# Shaping a minibinder against a Copia-like domain

A lone tryptophan sits among the helical residues of this site, one turn from a tyrosine and in the company of leucines, valines, arginines and loop aspartates. The target is a retrotransposon Copia-like N-terminal domain-containing protein from *Cuscuta campestris*.

Target sequence: MAAQSSDPMNRLPTGLKLFIRNLQSLTPVKLDDTNYPSWSATVRANLIAHRLLGYVDGSEVPPPPLVVDEKAAAPGKDELPVMKPNPAYDSWVLVDAQIRACLLAIVSPTV

Starting 79-residue minibinder: SNPNEIELEVPMYKDGGMIFKIRFKDNTLILKLSADGKAAELYYDDPEDPKKRIKKRSKKISEIKELFFAIYGEFLEEQ

Here is the predicted structure of the unmutated complex.
């Protein structure tokens, strides 16, 4: 249950780890000619249950990639503020990428 | 963006349809799964070789998936 200290997976949100585990456990059948409506409904239900559907339907808008660096010296006259990477954007991208990878994996033609 | 990196996008249509769009080295590979579950569509474009362009739709989703993953597998080998 607890994240392991040196495992790169420790950097993923716990809810995403649970989503990945649950979806793979609950939808073991890969997409094929006979199961798409059931497969699609199951995938959608799991995305909703873990509050992840917005990443796929577009309603989860990403945070801005850059934010003002409040620790930098204030900009001078006619200067643009100093910007830094937004950690919230990096987190959003990680979640988004993992959902996409998981969905592609369960589309795969075989086990 | 890094041209040697495979980029994957998965939007969901209303009513449960999905598009899997992959970009790699200016190639575009798209798998579209219809919302009614009865058909799949594949689009592949290699701008350096128009003869390799594929637009295929089939009621046999497995045929479209196999072609999609064959091409995607080639991208993975080149990455």

All structures and binding outcomes here are computed, not measured, and reflect how a prediction model rates each variant's interface. Each variant is compared with the parent, the best design so far. Target residues are always marked as such, so the tryptophan is target W39; all others belong to the binder.

## The sheet and the helix

The first variant combines E9D in strand 1, L33Q in strand 3 and S62N in the helix. The starting design has no reliable placement on the target, so the old contacts are unknown. Together, the swaps are expected to hurt. The variant cannot be placed either, leaving no contacts to explain why.

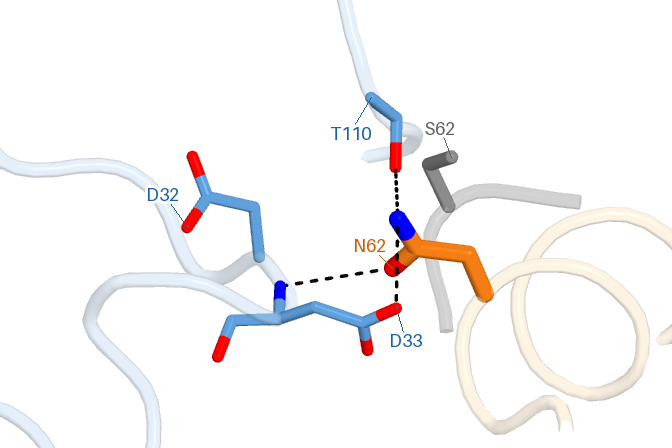
S62N near target D32, D33 and T110, with the old side chain gray, the new one orange and target residues blue. Throughout, dashed lines are the polar contacts of just the one model drawn; only those that persist from model to model count as bonds in the text.

Next come M12F in strand 1, S34Y in a loop and L42V in strand 4, again on the unplaced starting design. This is a better predicted binder and becomes the parent. F12 rests against target L53 and V56, Y34 grazes target Y36, and V42 makes no consistent contact. Burial of the phenyl ring is a plausible cause, though no swap is isolated.

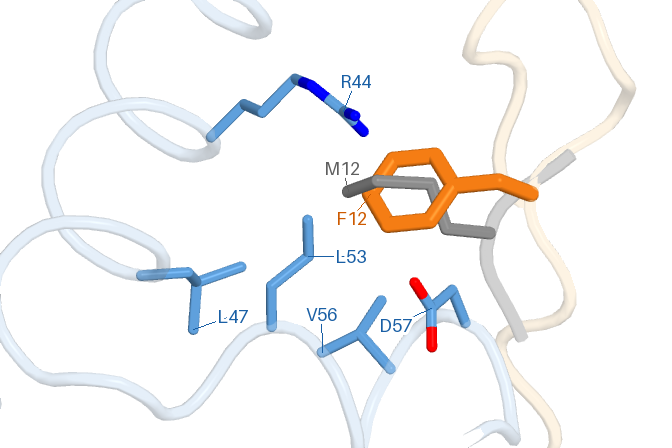
M12F with target R44, L47, L53, V56 and D57.

L31I, L33I and F69H alter three hydrophobic residues. L31 brushes target V107, L33 lies against target L31 and Y36, and F69 covers target L104, V107, S108 and P109. The combination is expected to reduce affinity. The binder's placement becomes uncertain; polar histidine may suit that largely nonpolar patch poorly, or the isoleucines may fit differently.

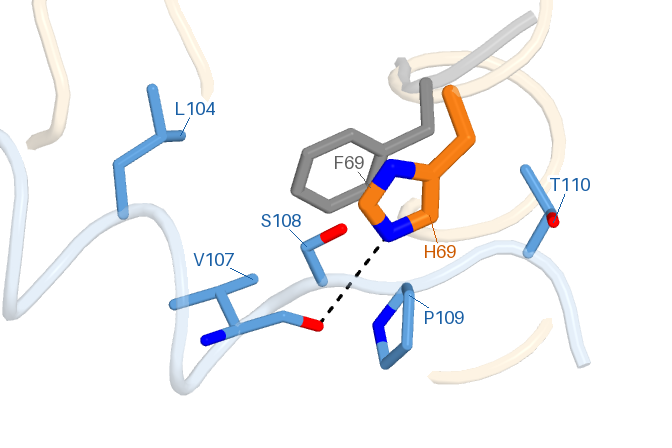
F69H with target L104, V107, S108, P109 and T110.

S62T changes a serine near the start of the helix that hydrogen-bonds to target D33 through both backbone and side chain. The swap is expected to help and is carried forward. T62 keeps both bonds and adds packing against target D32 and D33, although F12 loses target L53. Threonine's extra methyl probably improves the fit while the hydroxyl keeps its partner.

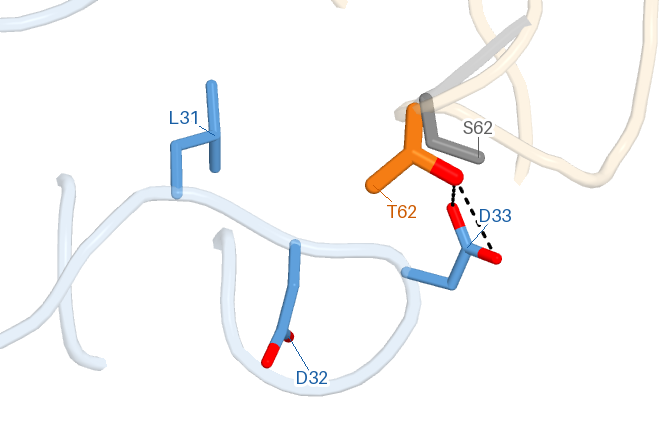
S62T beside target L31, D32 and D33.

## The first two strands and nearby loops

L8D replaces a leucine lying against target R100. The result is a poorer predicted binder. D8 finds no lasting partner and the binder shifts, gaining contacts with target Y36, W39 and V43 but losing others with target Y36, L47 and V107. Arginine offers a hydrocarbon stem as well as a charge, and nonpolar packing seems to matter more here.

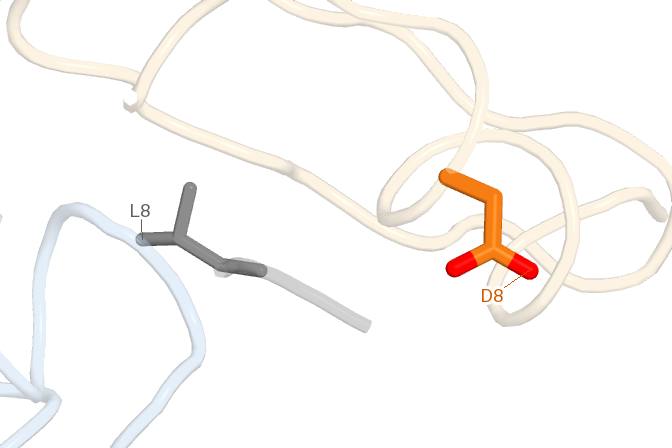
L8D, with the old binder laid onto the new pose.

F12T arrives with Y34F and G37Q. F12 nestles among target V43, R44, L47 and V56, whereas the two loop residues only skim the region around target Y36. This variant is a far poorer predicted binder, with no dependable placement. Losing the large ring at position 12 is the likeliest cause, but the loop swaps may contribute.

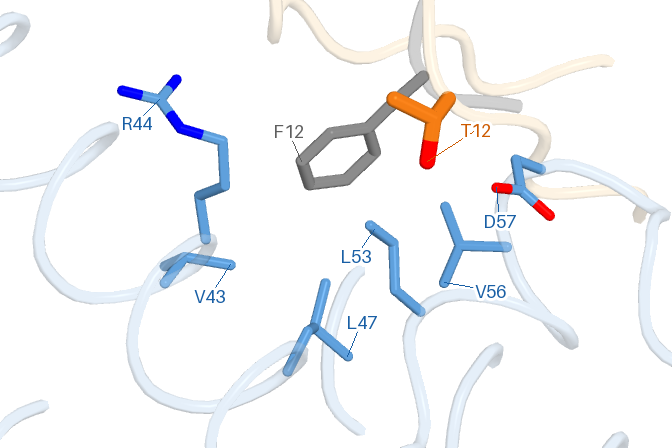
F12T with target V43, R44, L47, L53, V56 and D57.

Another variant joins P11Q, G16L and F20I. P11 grazes target V56, the G16 backbone bonds to target Y36, and F20 spans target L103, L104 and V107. These swaps are expected to hurt. L16 bonds instead to target S40 and reaches target A41 and R44, while I20 retains only target V107 and T62 loses its packing. The losses may outweigh the new contacts.

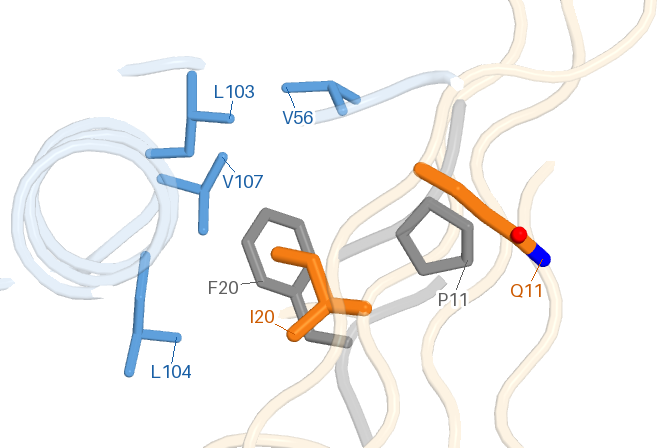
F20I and P11Q with target V56, L103, L104 and V107.

V10I and A35D change residues in light contact with target V56 and Y36, respectively. The pair is expected to reduce affinity sharply. No reliable arrangement remains, and such faint starting contacts do not explain so large an effect.

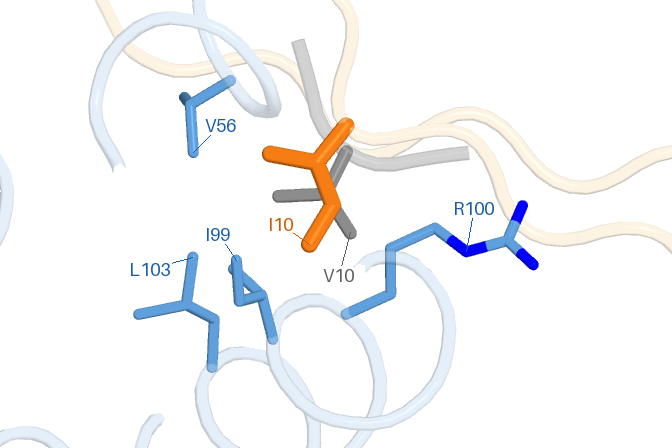
V10I with target V56, I99, R100 and L103.

P11L replaces the proline brushing target V56, while E66K reverses a helix charge that has no regular target partner. The variant is a far better predicted binder, and both swaps enter the parent. L11 leans on target D57; K66 still has no partner. Elsewhere, V10 settles against target V56, K65 meets target L31, and the Y13 backbone bonds to target R44. Removing proline may let the strand lie closer, though the charge reversal could also matter.

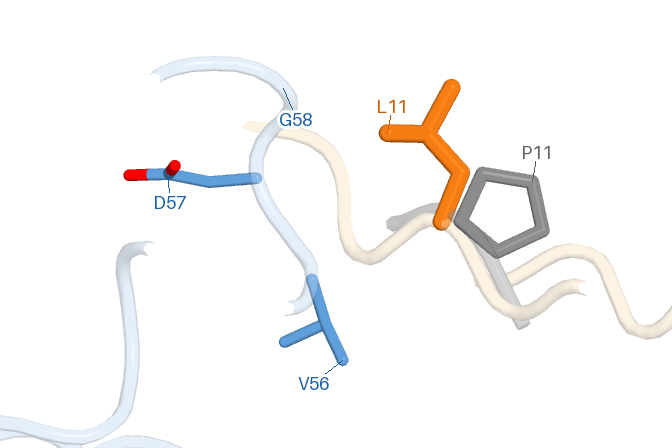
P11L beside target V56, D57 and G58.

## The helix face and the loop after strand 3

I61H and Y72V alter opposite ends of the helix's contact face. I61 touches target L31 and bonds through its backbone to target D33, while Y72 rests on target L104. The swaps are expected to reduce affinity. H61 keeps the bond but loses the packing, and V72 no longer holds a contact, suggesting that hydrophobic coverage matters at one or both ends.

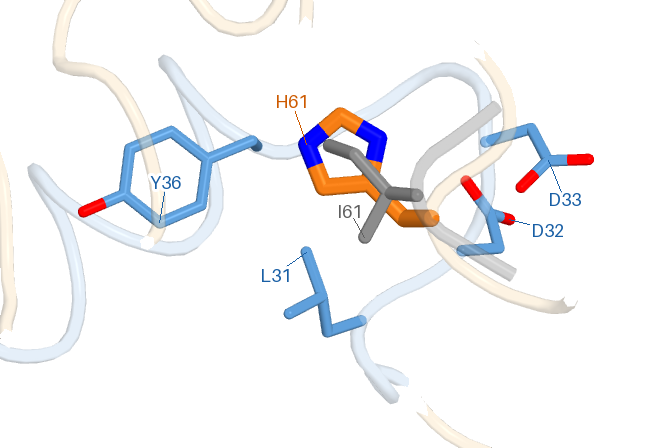
I61H with target L31, D32, D33 and Y36.

D36L changes a loop residue skimming target P37, and F68H changes a ring lying against target L104. A much poorer predicted binder results, and its position is unresolved. Histidine may be too polar for the leucine surface, or the loop may need its aspartate to hold its shape.

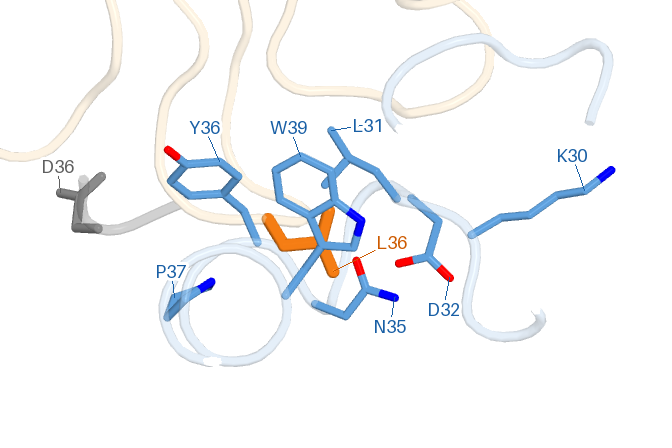
D36L, with the variant laid onto the earlier design's pose, near target residues including L31, Y36, P37 and W39.

Y34W enlarges a ring that only brushes target Y36. Predicted binding is about the same, so the parent stays. Tryptophan makes equally faint contact, and its extra surface apparently goes unused.

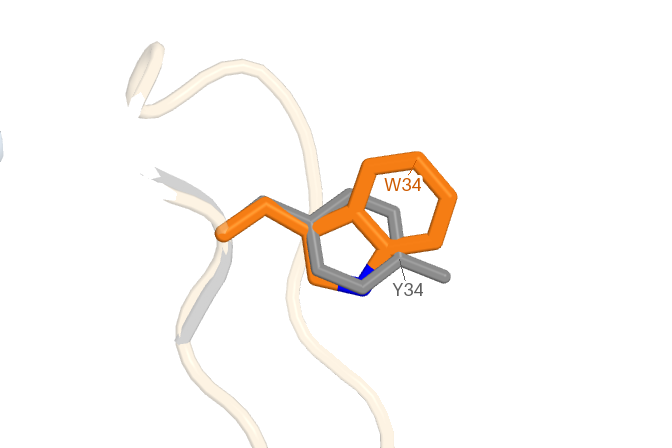
Y34W, with no target residue close enough to be drawn.

## Where strands and helix meet the target

V10W, G16M and F69S come together. V10 sits against target V56 and R100, the G16 backbone bonds to target Y36, and F69 covers the patch around target V107. This set is expected to hurt badly. The binder can no longer be placed with confidence. Crowding at position 10 and lost coverage at 69 are both plausible, and M16 may add to the damage.

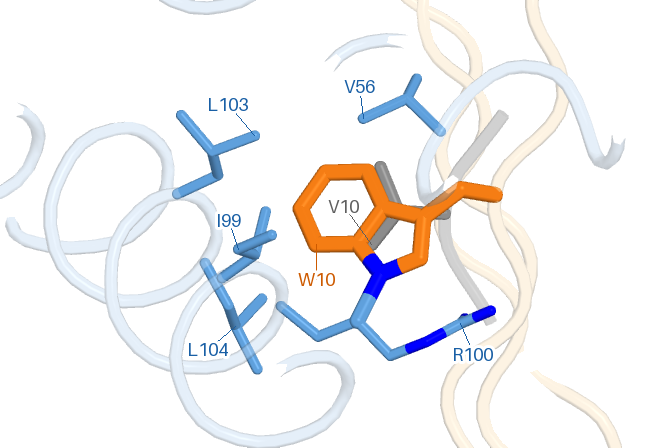
V10W with target V56, I99, R100, L103 and L104.

K65E replaces a lysine that hydrogen-bonds to the backbones of target L31 and V107 and lies against both, as well as target P109. Expected affinity hardly changes, and the parent keeps lysine. E65 only grazes those residues, while I61 gains contact with target Y36. Either that compensates, or the lysine's bonds contribute little.

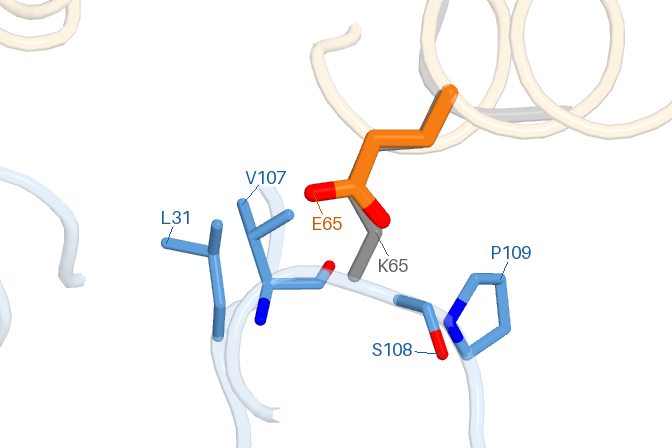
K65E with target L31, V107, S108 and P109.

Consider L11A, M18F and K60Q. L11 contacts target D57, M18 touches target W39 and makes a backbone bond to target Y36, and K60 lies against target D33. The variant is a poorer predicted binder. F18 extends to target V43 and L103 but loses the bond, A11 and Q60 make only glancing contacts, and K65 loses target P109. The ring's wider reach seems not to repay these losses.

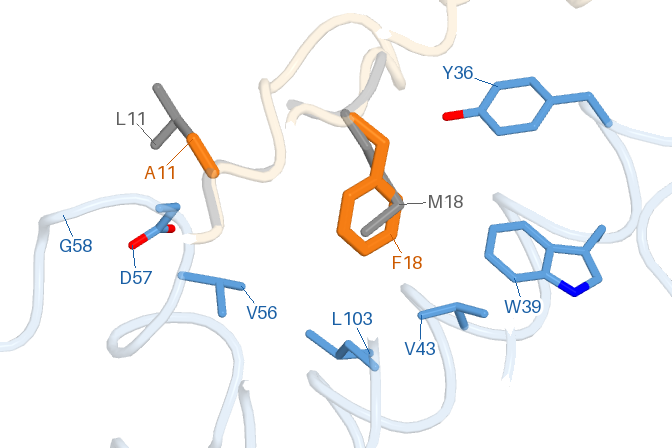
M18F and L11A with target residues including Y36, W39, V43, V56, D57 and L103.

A35E puts a charge on a loop position that lightly touches target Y36 and P37. It is expected neither to help nor to hurt, and is not kept. Contact remains faint. This tolerance for an acid hints that V10I drove the earlier loss with A35D, although aspartate and glutamate can affect a loop differently.

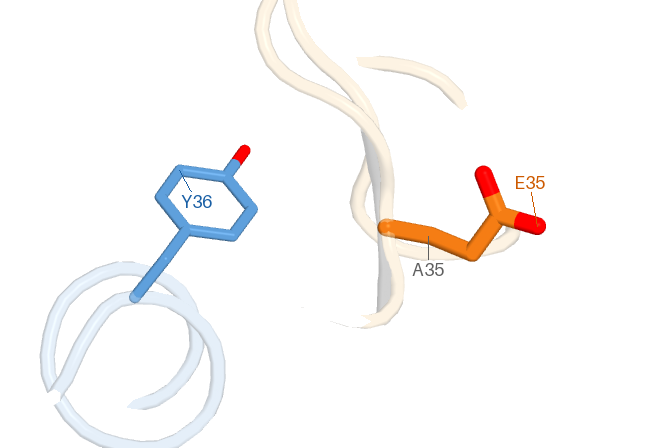
A35E beside target Y36.

Y13Q changes a residue whose backbone bonds to target R44. The variant is a comparable predicted binder, leaving the parent in place. Q13 merely brushes that arginine, so neither the ring nor the bond appears essential.

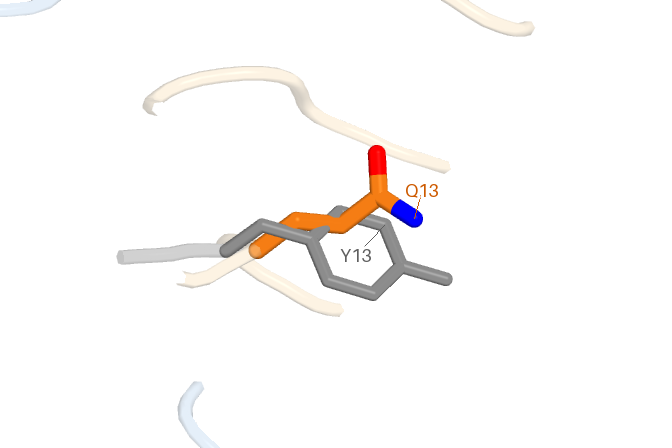
Y13Q, with no target residue near enough to show.

G16I and K65R replace the glycine bonded to target Y36 and the lysine bridging target L31 and V107. Affinity is expected to stay about level, and neither swap is adopted. I16 loses its predecessor's bond, while R65 preserves the bridge. Strand 1 trades contacts, with Y13 replacing L11 against target D57 and V10 reaching target L103, so gains and losses may cancel.

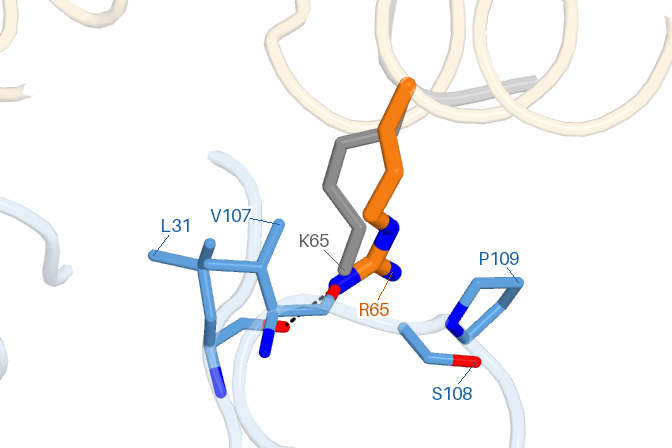
K65R with target L31, V107, S108 and P109.

## The whole interface

The best design carries P11L, M12F, S34Y, L42V, S62T and E66K. It is a far better predicted binder than the start, with a confidently modelled interface.

Final sequence: SNPNEIELEVLFYKDGGMIFKIRFKDNTLILKLYADGKAAEVYYDDPEDPKKRIKKRSKKITEIKKLFFAIYGEFLEEQ

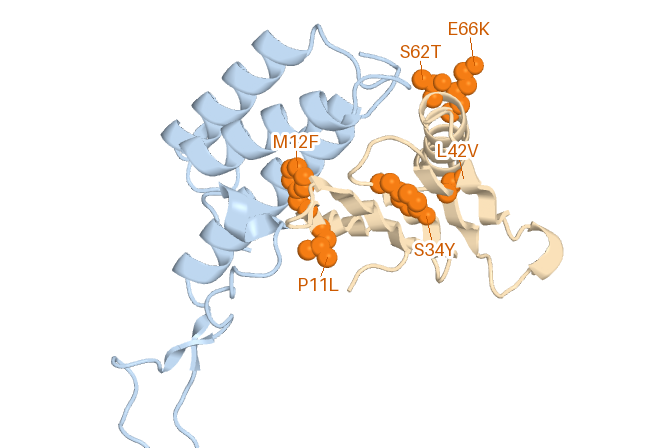
The final complex, with the target pale blue, the binder pale orange and side chains that differ from the start shown as orange spheres.

The predictions favor broad hydrophobic coverage from both sheet and helix. On the sheet, that means phenylalanine at 12 against target V43, L47 and V56, leucine at 8 and compact valine at 10 beside target R100, and leucine rather than proline at 11. M18 and L33 supply nonpolar contact around target W39 and Y36. Aromatic F20, F68, F69 and Y72 cover the patch around target L104 and V107, while aliphatic I61 meets target L31. The clearest polar preference is threonine at 62, bonded to target D33.

Positions 13, 34, 35 and 65 tolerate the single swaps tried. The predictions disfavor aspartate at 8 and, less certainly because those swaps come in groups, extra bulk at 10 or smaller or more polar replacements for the interface phenylalanines.